# Reading an antibody interface with ribosomal protein uL23

The target is the archaeal large ribosomal subunit protein uL23.

Target sequence: MVLKHVLPSEKATLMIDAENKLPFVVDLRANRAEIKREVEIVFETPVKSVRTMISSKGKKKAIIEFEDEGKAKEVGTSLGIL

Starting antibody Fv, with each chain numbered sequentially: VH: QVQLQESGPGLVKPSETLSLTCTVSGFSISNQELHWVRQAPGKGLEWLGVIGKKGKTWYNTPFTSRLTISVDTSKNQFSLKLSSVTAADTAVYYCARQLRSAFDHWGQGTLVTVSS VL: EIVLTQSPDFQSVTPKEKVTITCRASQSVENFLHWYQQKPDQSPKLLIKHVSTLESGIPSRFSGSGSGTDFTLTINSLEAEDAATYYCQQSWYLPFTFGQGTKLEIK

In silico complex, binder last:
Amino acid sequence: MVLKHVLPSEKATLMIDAENKLPFVVDLRANRAEIKREVEIVFETPVKSVRTMISSKGKKKAIIEFEDEGKAKEVGTSLGIL
Amino acid sequence: QVQLQESGPGLVKPSETLSLTCTVSGFSISNQELHWVRQAPGKGLEWLGVIGKKGKTWYNTPFTSRLTISVDTSKNQFSLKLSSVTAADTAVYYCARQLRSAFDHWGQGTLVTVSS
Amino acid sequence: EIVLTQSPDFQSVTPKEKVTITCRASQSVENFLHWYQQKPDQSPKLLIKHVSTLESGIPSRFSGSGSGTDFTLTINSLEAEDAATYYCQQSWYLPFTFGQGTKLEIK
């Protein structure tokens, strides 16, 4: 699975509520289209944008912005981080 | 060496179910995105759907009520079923592997004709 | 759904000449645009992935360029074996979509 796990944090909670965004740790080799597609297939909802970055610990993180309002909160709740 | 090969009946009667199998060798399908694409005679390519990692599927809108894509990891095979077929479903059917968001390997294709 | 419009639909070309095929997307597909070659009675073959990256084993006379909504496939010195139909394909939006195809013939 390209998506490994969500990143729970106080910053993540603010992204969910303010920006409709949800952060994930993803496979290091995954590109933005692969990440977008897996989220869309798994959570059955369109994704507006994907931003990726490499952390100082060498893990790849992805910030997922959902198209539909409130979807990041719905997904976060279904994953047990809210 | 990566290979994909479609198999199944070449003739299907209207209203019945089209059923195809893609046999894969040279890689394990358990961690791959696998797609079906078809091409009506003399026409362009039409994407049908995908089975992703862990067996989740996404079907192109016109096919959501008729299409089922499934996988059998023990046989390194995945399959397509398209119910209630008409002459409009006559096409060459391809299975394809997606790597880095591109279709890097395709099967040779199998023609399915829908006729009485 | 994202519509990819190729131009031209058909072109008859003299060997050794430069050929340019365009693909225009109805919305930005970023750099997730790929090109396939399909010869008669064969399956499609990946030529170029992510706009400009040649697939292994593809001759260097093939190149790709563009971004967002406007993309170009170029064959710098056409060979007889390049007679085929060429398709662009986007992988940013579901459903995946293909261009209608561009058929090249050799004069």

Nothing here is measured in a lab: every structure and every outcome is a computational prediction.

## CDR-H3 and the light-chain aromatics

Consider heavy-chain R100D. The arginine, in CDR-H3, forms a salt bridge with target E34. It also lies against target R29, despite their like charges, and hydrogen-bonds to that residue's backbone. Does the mutation raise, lower or preserve binding?

It is predicted to lower it sharply, so the starting design remains the parent. The variant has no reliable modelled pose to inspect, but aspartate is probably too short to lie along target R29, and it would repel the glutamate that arginine attracts.

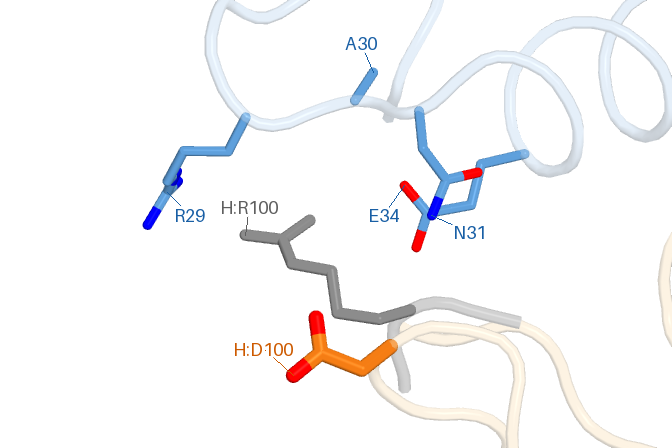
Heavy-chain R100D beside target R29, A30, N31 and E34, with the old side chain in gray, the new one in orange and the target's residues in blue. Only one of the repeated predictions is pictured each time, with dashes for its possible hydrogen bonds; only those that persist from model to model count as bonds in the text.

Light-chain F32, in CDR-L1, rests against target N31, R32 and A33. What does F32L mean for binding?

Much weaker predicted binding, and the mutation is dropped. The antibody can no longer be placed on the target with confidence. Leucine is still hydrophobic, which suggests that this patch needs the broad, flat face of the ring.

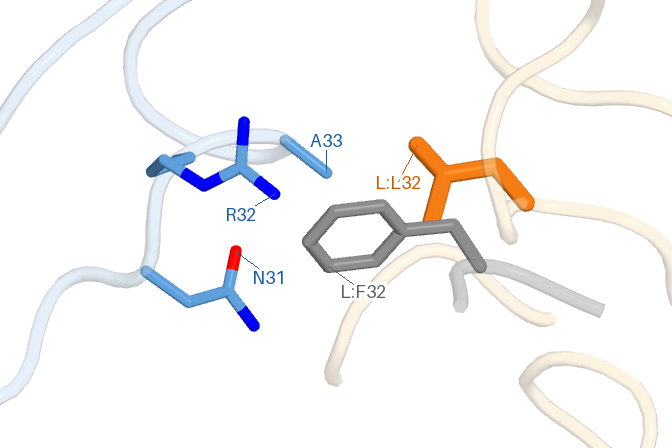
Light-chain F32L with target N31, R32 and A33.

Back in CDR-H3, heavy-chain S101 hydrogen-bonds to target N31. Would S101D hurt how the antibody sticks?

No, it is predicted to help, and this variant becomes the parent. Aspartate keeps the hydrogen bond and adds a salt bridge to target R37. The likely benefit is a new charge pair from a side chain short enough to preserve the old contact.

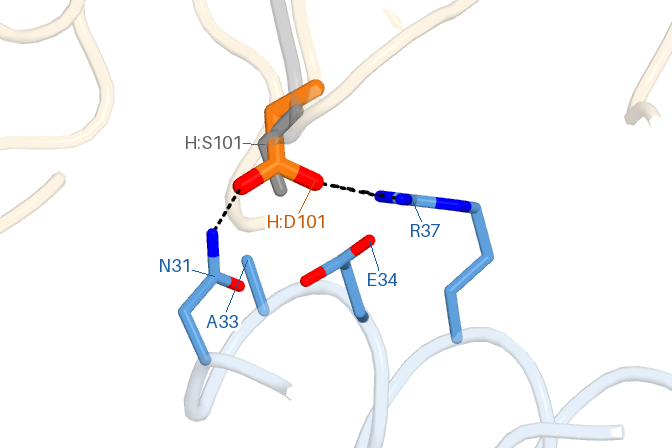
Heavy-chain S101D with target N31, A33, E34 and R37.

Take light-chain W92L, in CDR-L3. The tryptophan covers target R32, A33 and K36, and its backbone hydrogen-bonds to that lysine. Does binding rise, fall or hold?

It falls steeply in the prediction, and the parent keeps its tryptophan. No convincing complex emerges. Leucine could make the same backbone bond, so the loss probably comes from having too little side chain to span this stretch of helix.

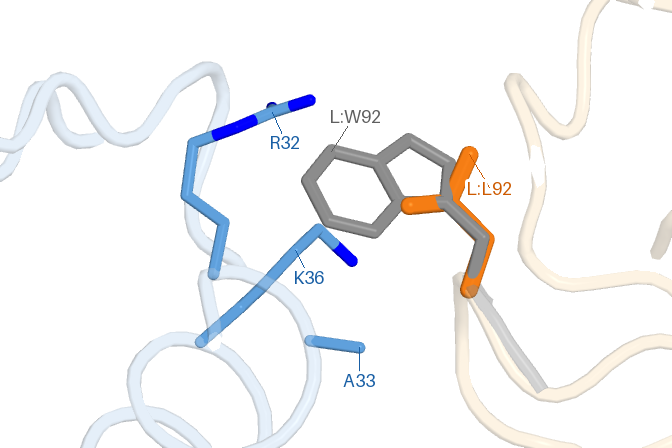
Light-chain W92L, laid onto the parent's pose, with target R32, A33 and K36.

## Heavy-chain position 101 and the start of the target helix

The parent's heavy-chain D101 links target N31 and R37. What follows from D101E, which lengthens the side chain by one carbon?

Predicted binding is greatly reduced, and aspartate stays. Glutamate still pairs with target R37, but it loses the hydrogen bond to N31 and presses against target A33 and E34. The extra reach seems to put its negative charge too near that of E34.

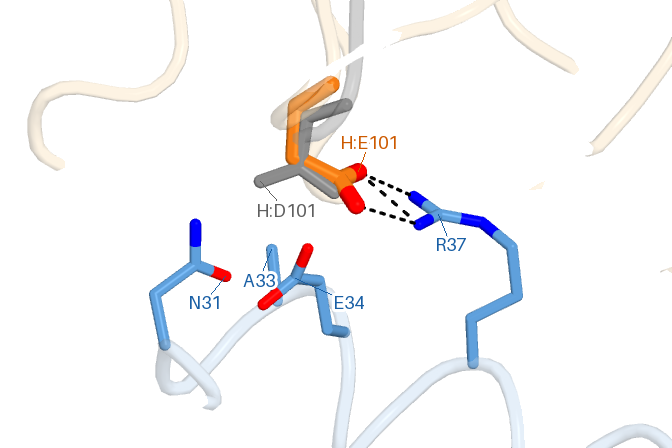
Heavy-chain D101E beside target N31, A33, E34 and R37.

Would heavy-chain D101V, which puts a small hydrophobic residue in place of that polar link, hurt binding?

Yes, it is predicted to hurt badly, and the parent is unchanged. The pose becomes uncertain, plausibly because valine's side chain can supply neither the hydrogen bond to target N31 nor the salt bridge to target R37.

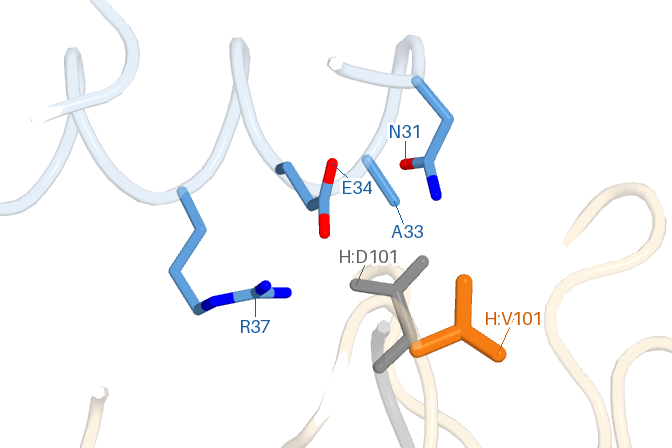
Heavy-chain D101V beside target N31, A33, E34 and R37.

Consider heavy-chain D101N, which keeps the shape of the residue bridging target N31 and R37 but removes its charge. Is binding strengthened, weakened or preserved?

Predicted binding is severely weakened, so aspartate again stays. There is no dependable pose. Since asparagine can still form hydrogen bonds, the result points to the negative charge as an important part of what aspartate offers.

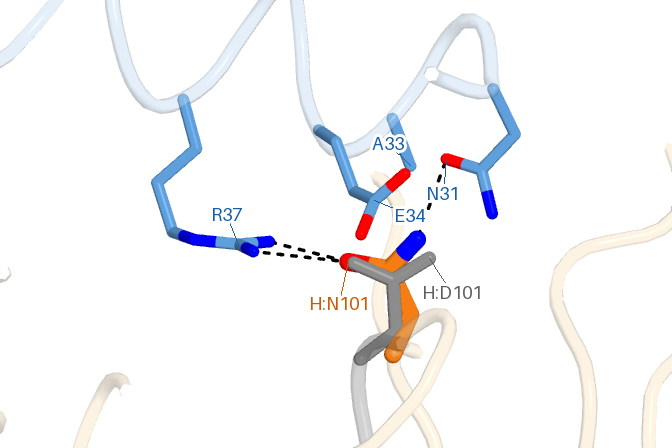
Heavy-chain D101N beside target N31, A33, E34 and R37.

## CDR-H2 and CDR-L2

Heavy-chain K54, in CDR-H2, touches target M1. What is the consequence of K54S?

Better predicted binding, and the mutation joins heavy-chain S101D in the parent. Serine still touches target M1, while nearby heavy-chain K56 now lies against target V42 and hydrogen-bonds to its backbone. Removing a long, positive side chain near the target's amino terminus may let the loop settle more comfortably.

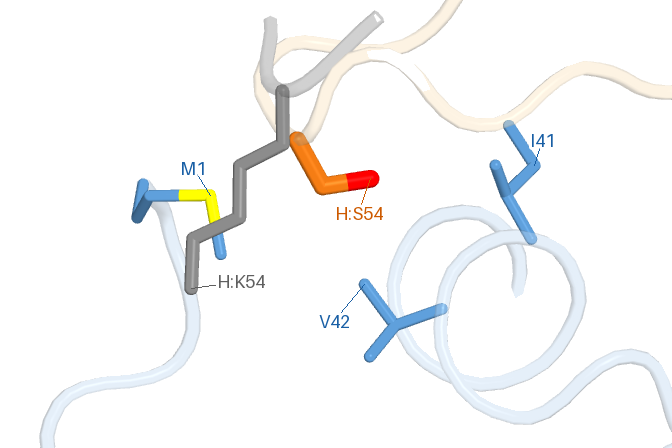
Heavy-chain K54S with target M1, I41 and V42.

Light-chain V51, in CDR-L2, makes no lasting contact with the target. Would V51A do any harm?

No, the prediction shows little effect, and the parent keeps valine. Alanine does not engage the target either, so trimming this side chain probably leaves the interface as it is.

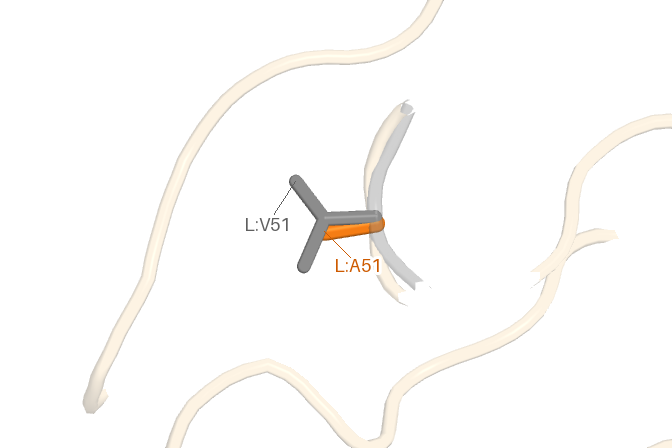
Light-chain V51A, with no target residue close enough to be drawn.

## Along the face of the target helix

Now take light-chain L94Y. This CDR-L3 leucine sits against target R37. Does tyrosine raise, lower or preserve binding?

It lowers predicted binding by a wide margin and is not kept. With no trustworthy pose, the reason is a guess: the larger ring may crowd target R37, which is already flanked by light-chain F96 and heavy-chain E33.

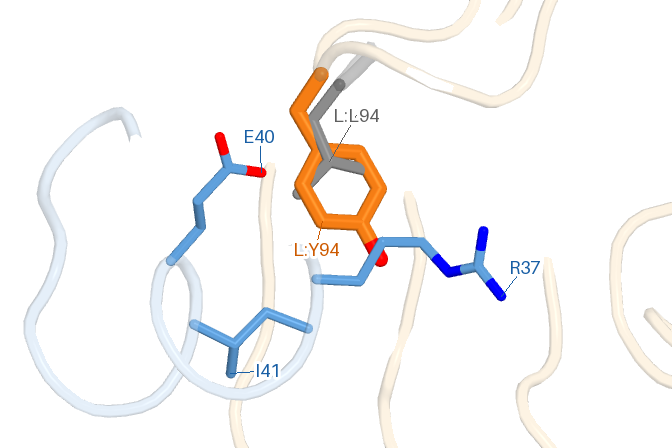
Light-chain L94Y with target R37, E40 and I41.

In the current parent, light-chain F32 rests on target A33. How does F32E affect binding?

Predicted binding drops heavily, and phenylalanine stays. The variant finds no well-defined position on the target. A carboxylate is a poor partner for alanine's methyl group, and together with light-chain F32L this suggests a need for the aromatic ring.

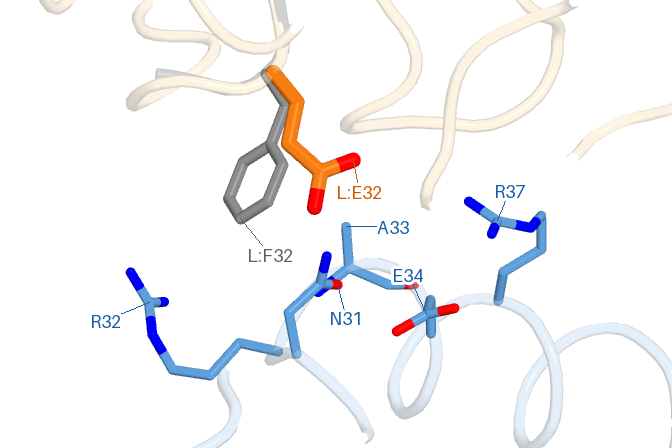
Light-chain F32E, laid onto the parent's pose, with target N31, R32, A33, E34 and R37.

Heavy-chain D101 still hydrogen-bonds to target N31 and pairs with target R37. Would D101T loosen the antibody's hold?

Yes, the predicted loss is large, and the variant is set aside. Threonine touches target A33 and E34 but makes neither of aspartate's polar contacts, and heavy-chain E33 stops packing against target R37. Heavy-chain K56 gains a salt bridge to target E44 and light-chain F32 reaches target N31, but these apparently cannot make up for the losses.

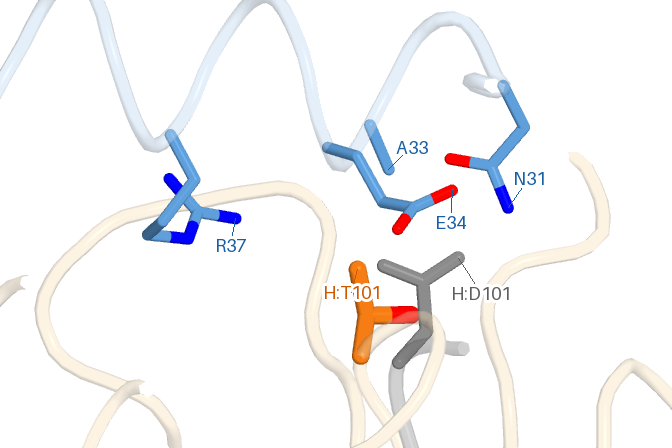
Heavy-chain D101T with target N31, A33, E34 and R37.

Consider light-chain W92L again, now in a parent carrying heavy-chain K54S. The tryptophan still spans target R32, A33 and K36. Does binding go up, go down or stay level this time?

It goes far down in the prediction, and the mutation is again discarded. The complex is as unresolved as before. The change in CDR-H2 does not seem to relieve the need for this large ring.

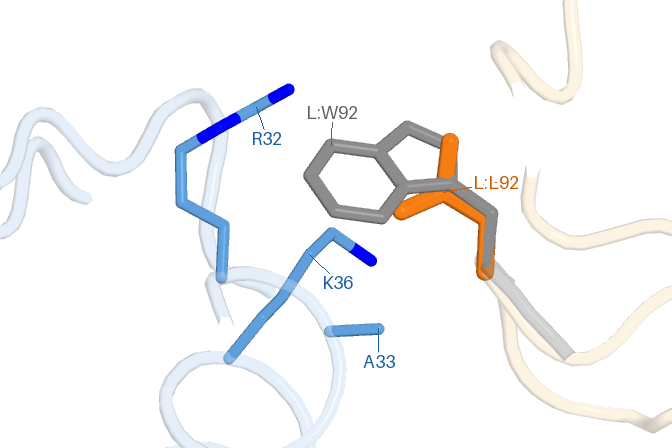
Light-chain W92L, overlaid on the current parent's pose, with target R32, A33 and K36.

## The bases of the heavy-chain loops

Heavy-chain G52, in CDR-H2, has no consistent contact with the target. What does G52E do to binding?

It greatly reduces predicted binding, so glycine remains. There is no reliable pose, and the contacts do not explain the result. The loop may need glycine's small size or flexibility, or the new charge may sit badly near target E38 and E40.

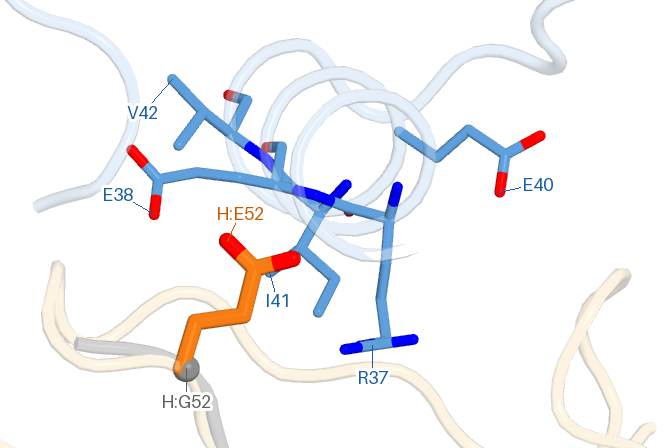
Heavy-chain G52E, laid onto the parent's pose, with target R37, E38, E40, I41 and V42.

Heavy-chain Q98, at the start of CDR-H3, hydrogen-bonds to target R37. Would Q98E hurt binding?

Yes, it is predicted to hurt a great deal, and it is not carried forward. Glutamate could in principle pair with the arginine, yet no credible complex forms. Target R37 already has two acidic partners, heavy-chain E33 and D101, so another may bring mainly repulsion and the cost of burying a charge.

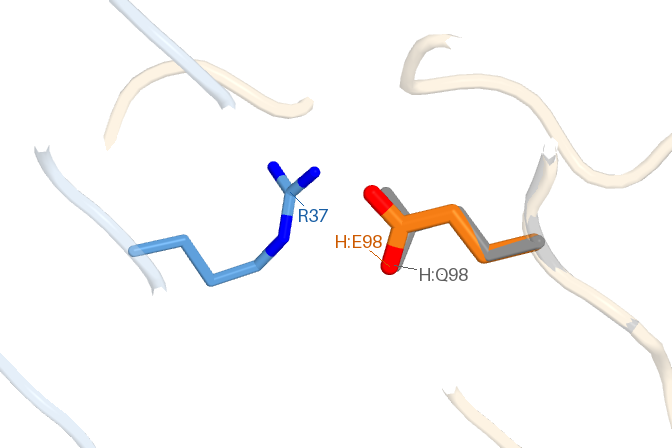
Heavy-chain Q98E, laid onto the parent's pose, with target R37.

Take heavy-chain Q98V, which replaces the same hydrogen-bonding partner of target R37 with a shorter, nonpolar residue. Does it raise, lower or preserve binding?

It raises predicted binding substantially, and this variant becomes the parent. Valine only grazes target R37, but the backbone of light-chain S91 gains a hydrogen bond to that arginine, and heavy-chain E33 is no longer close to the like charge of target E38. Heavy-chain K53 also shifts from target M1 to V2, while heavy-chain R100 comes nearer the positive charge of target R29.

A compact, neutral residue may give target R37 room to settle among its other partners. That reading also fits the poor showing of the longer, charged glutamate.

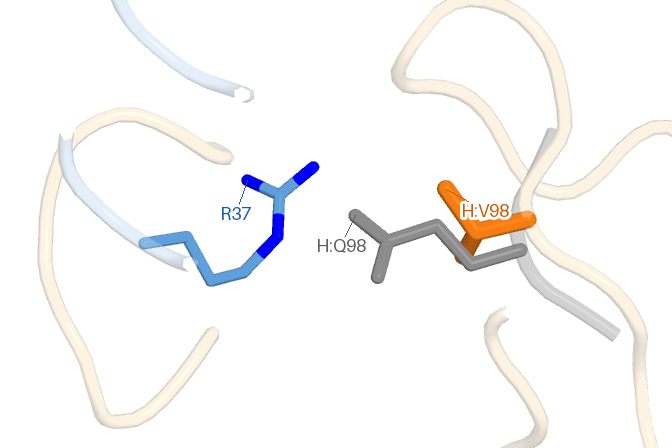
Heavy-chain Q98V with target R37.

## The CDR-L1 edge

Light-chain E30 forms a salt bridge with target R32. What is the effect of E30W?

Far weaker predicted binding, and the parent keeps glutamate. The variant's placement on the target is uncertain. Tryptophan can stack against arginine, but here it seems unable to replace the charge pair, and its bulk may be hard to accommodate.

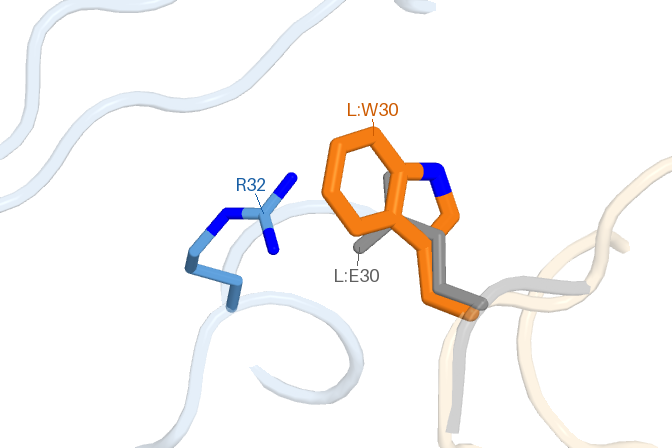
Light-chain E30W, laid onto the parent's pose, with target R32.

## What uL23 wants from a binder

The best-ranked design carries heavy-chain K54S, Q98V and S101D, and is predicted to bind far better than the starting antibody, with a confidently modelled interface.

Its sequence: VH: QVQLQESGPGLVKPSETLSLTCTVSGFSISNQELHWVRQAPGKGLEWLGVIGKSGKTWYNTPFTSRLTISVDTSKNQFSLKLSSVTAADTAVYYCARVLRDAFDHWGQGTLVTVSS VL: EIVLTQSPDFQSVTPKEKVTITCRASQSVENFLHWYQQKPDQSPKLLIKHVSTLESGIPSRFSGSGSGTDFTLTINSLEAEDAATYYCQQSWYLPFTFGQGTKLEIK

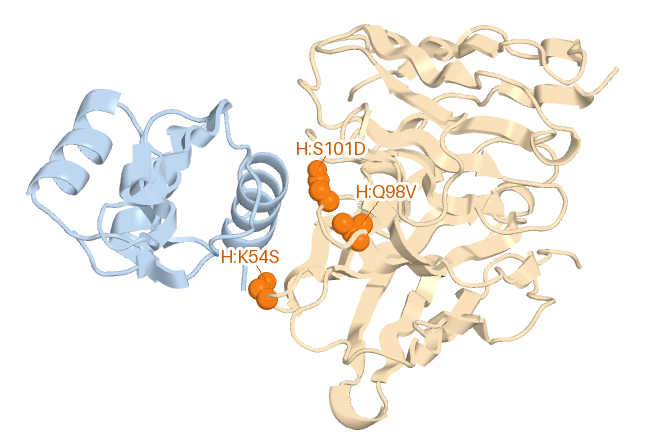
The whole final complex, with the target in pale blue, the antibody in pale orange and the side chains that differ from the start as orange spheres.

The predictions favor an interface built around target R37. Heavy-chain E33 and D101 form salt bridges with it, light-chain L94 and F96 flank it, and the light-chain S91 backbone adds a hydrogen bond. Heavy-chain position 101 does best with a side chain that is both short and negative: aspartate outranks serine, glutamate, asparagine, threonine and valine. At heavy-chain position 98, small, neutral valine is preferred to glutamine or glutamate.

Around target R32, A33 and K36, the predictions favor the rings of light-chain F32 and W92, with an acid at light-chain position 30. Heavy-chain position 100 prefers arginine to aspartate, although in the final model it rests on target R29 without its initial salt bridge to target E34. Farther along the helix, heavy-chain W58 and K56 contact target I41 and V42 respectively, though neither is tested by mutation. Nearby, serine is favored over lysine at heavy-chain position 54.

The changes to avoid, on these predictions, are replacing light-chain F32 or W92 with smaller, nonaromatic residues, putting a large ring at light-chain position 30 or 94, and introducing an acid at heavy-chain position 52, 98 or 100. Even on this arginine-rich surface, added negative charge appears to help only where its reach and its neighbors suit it.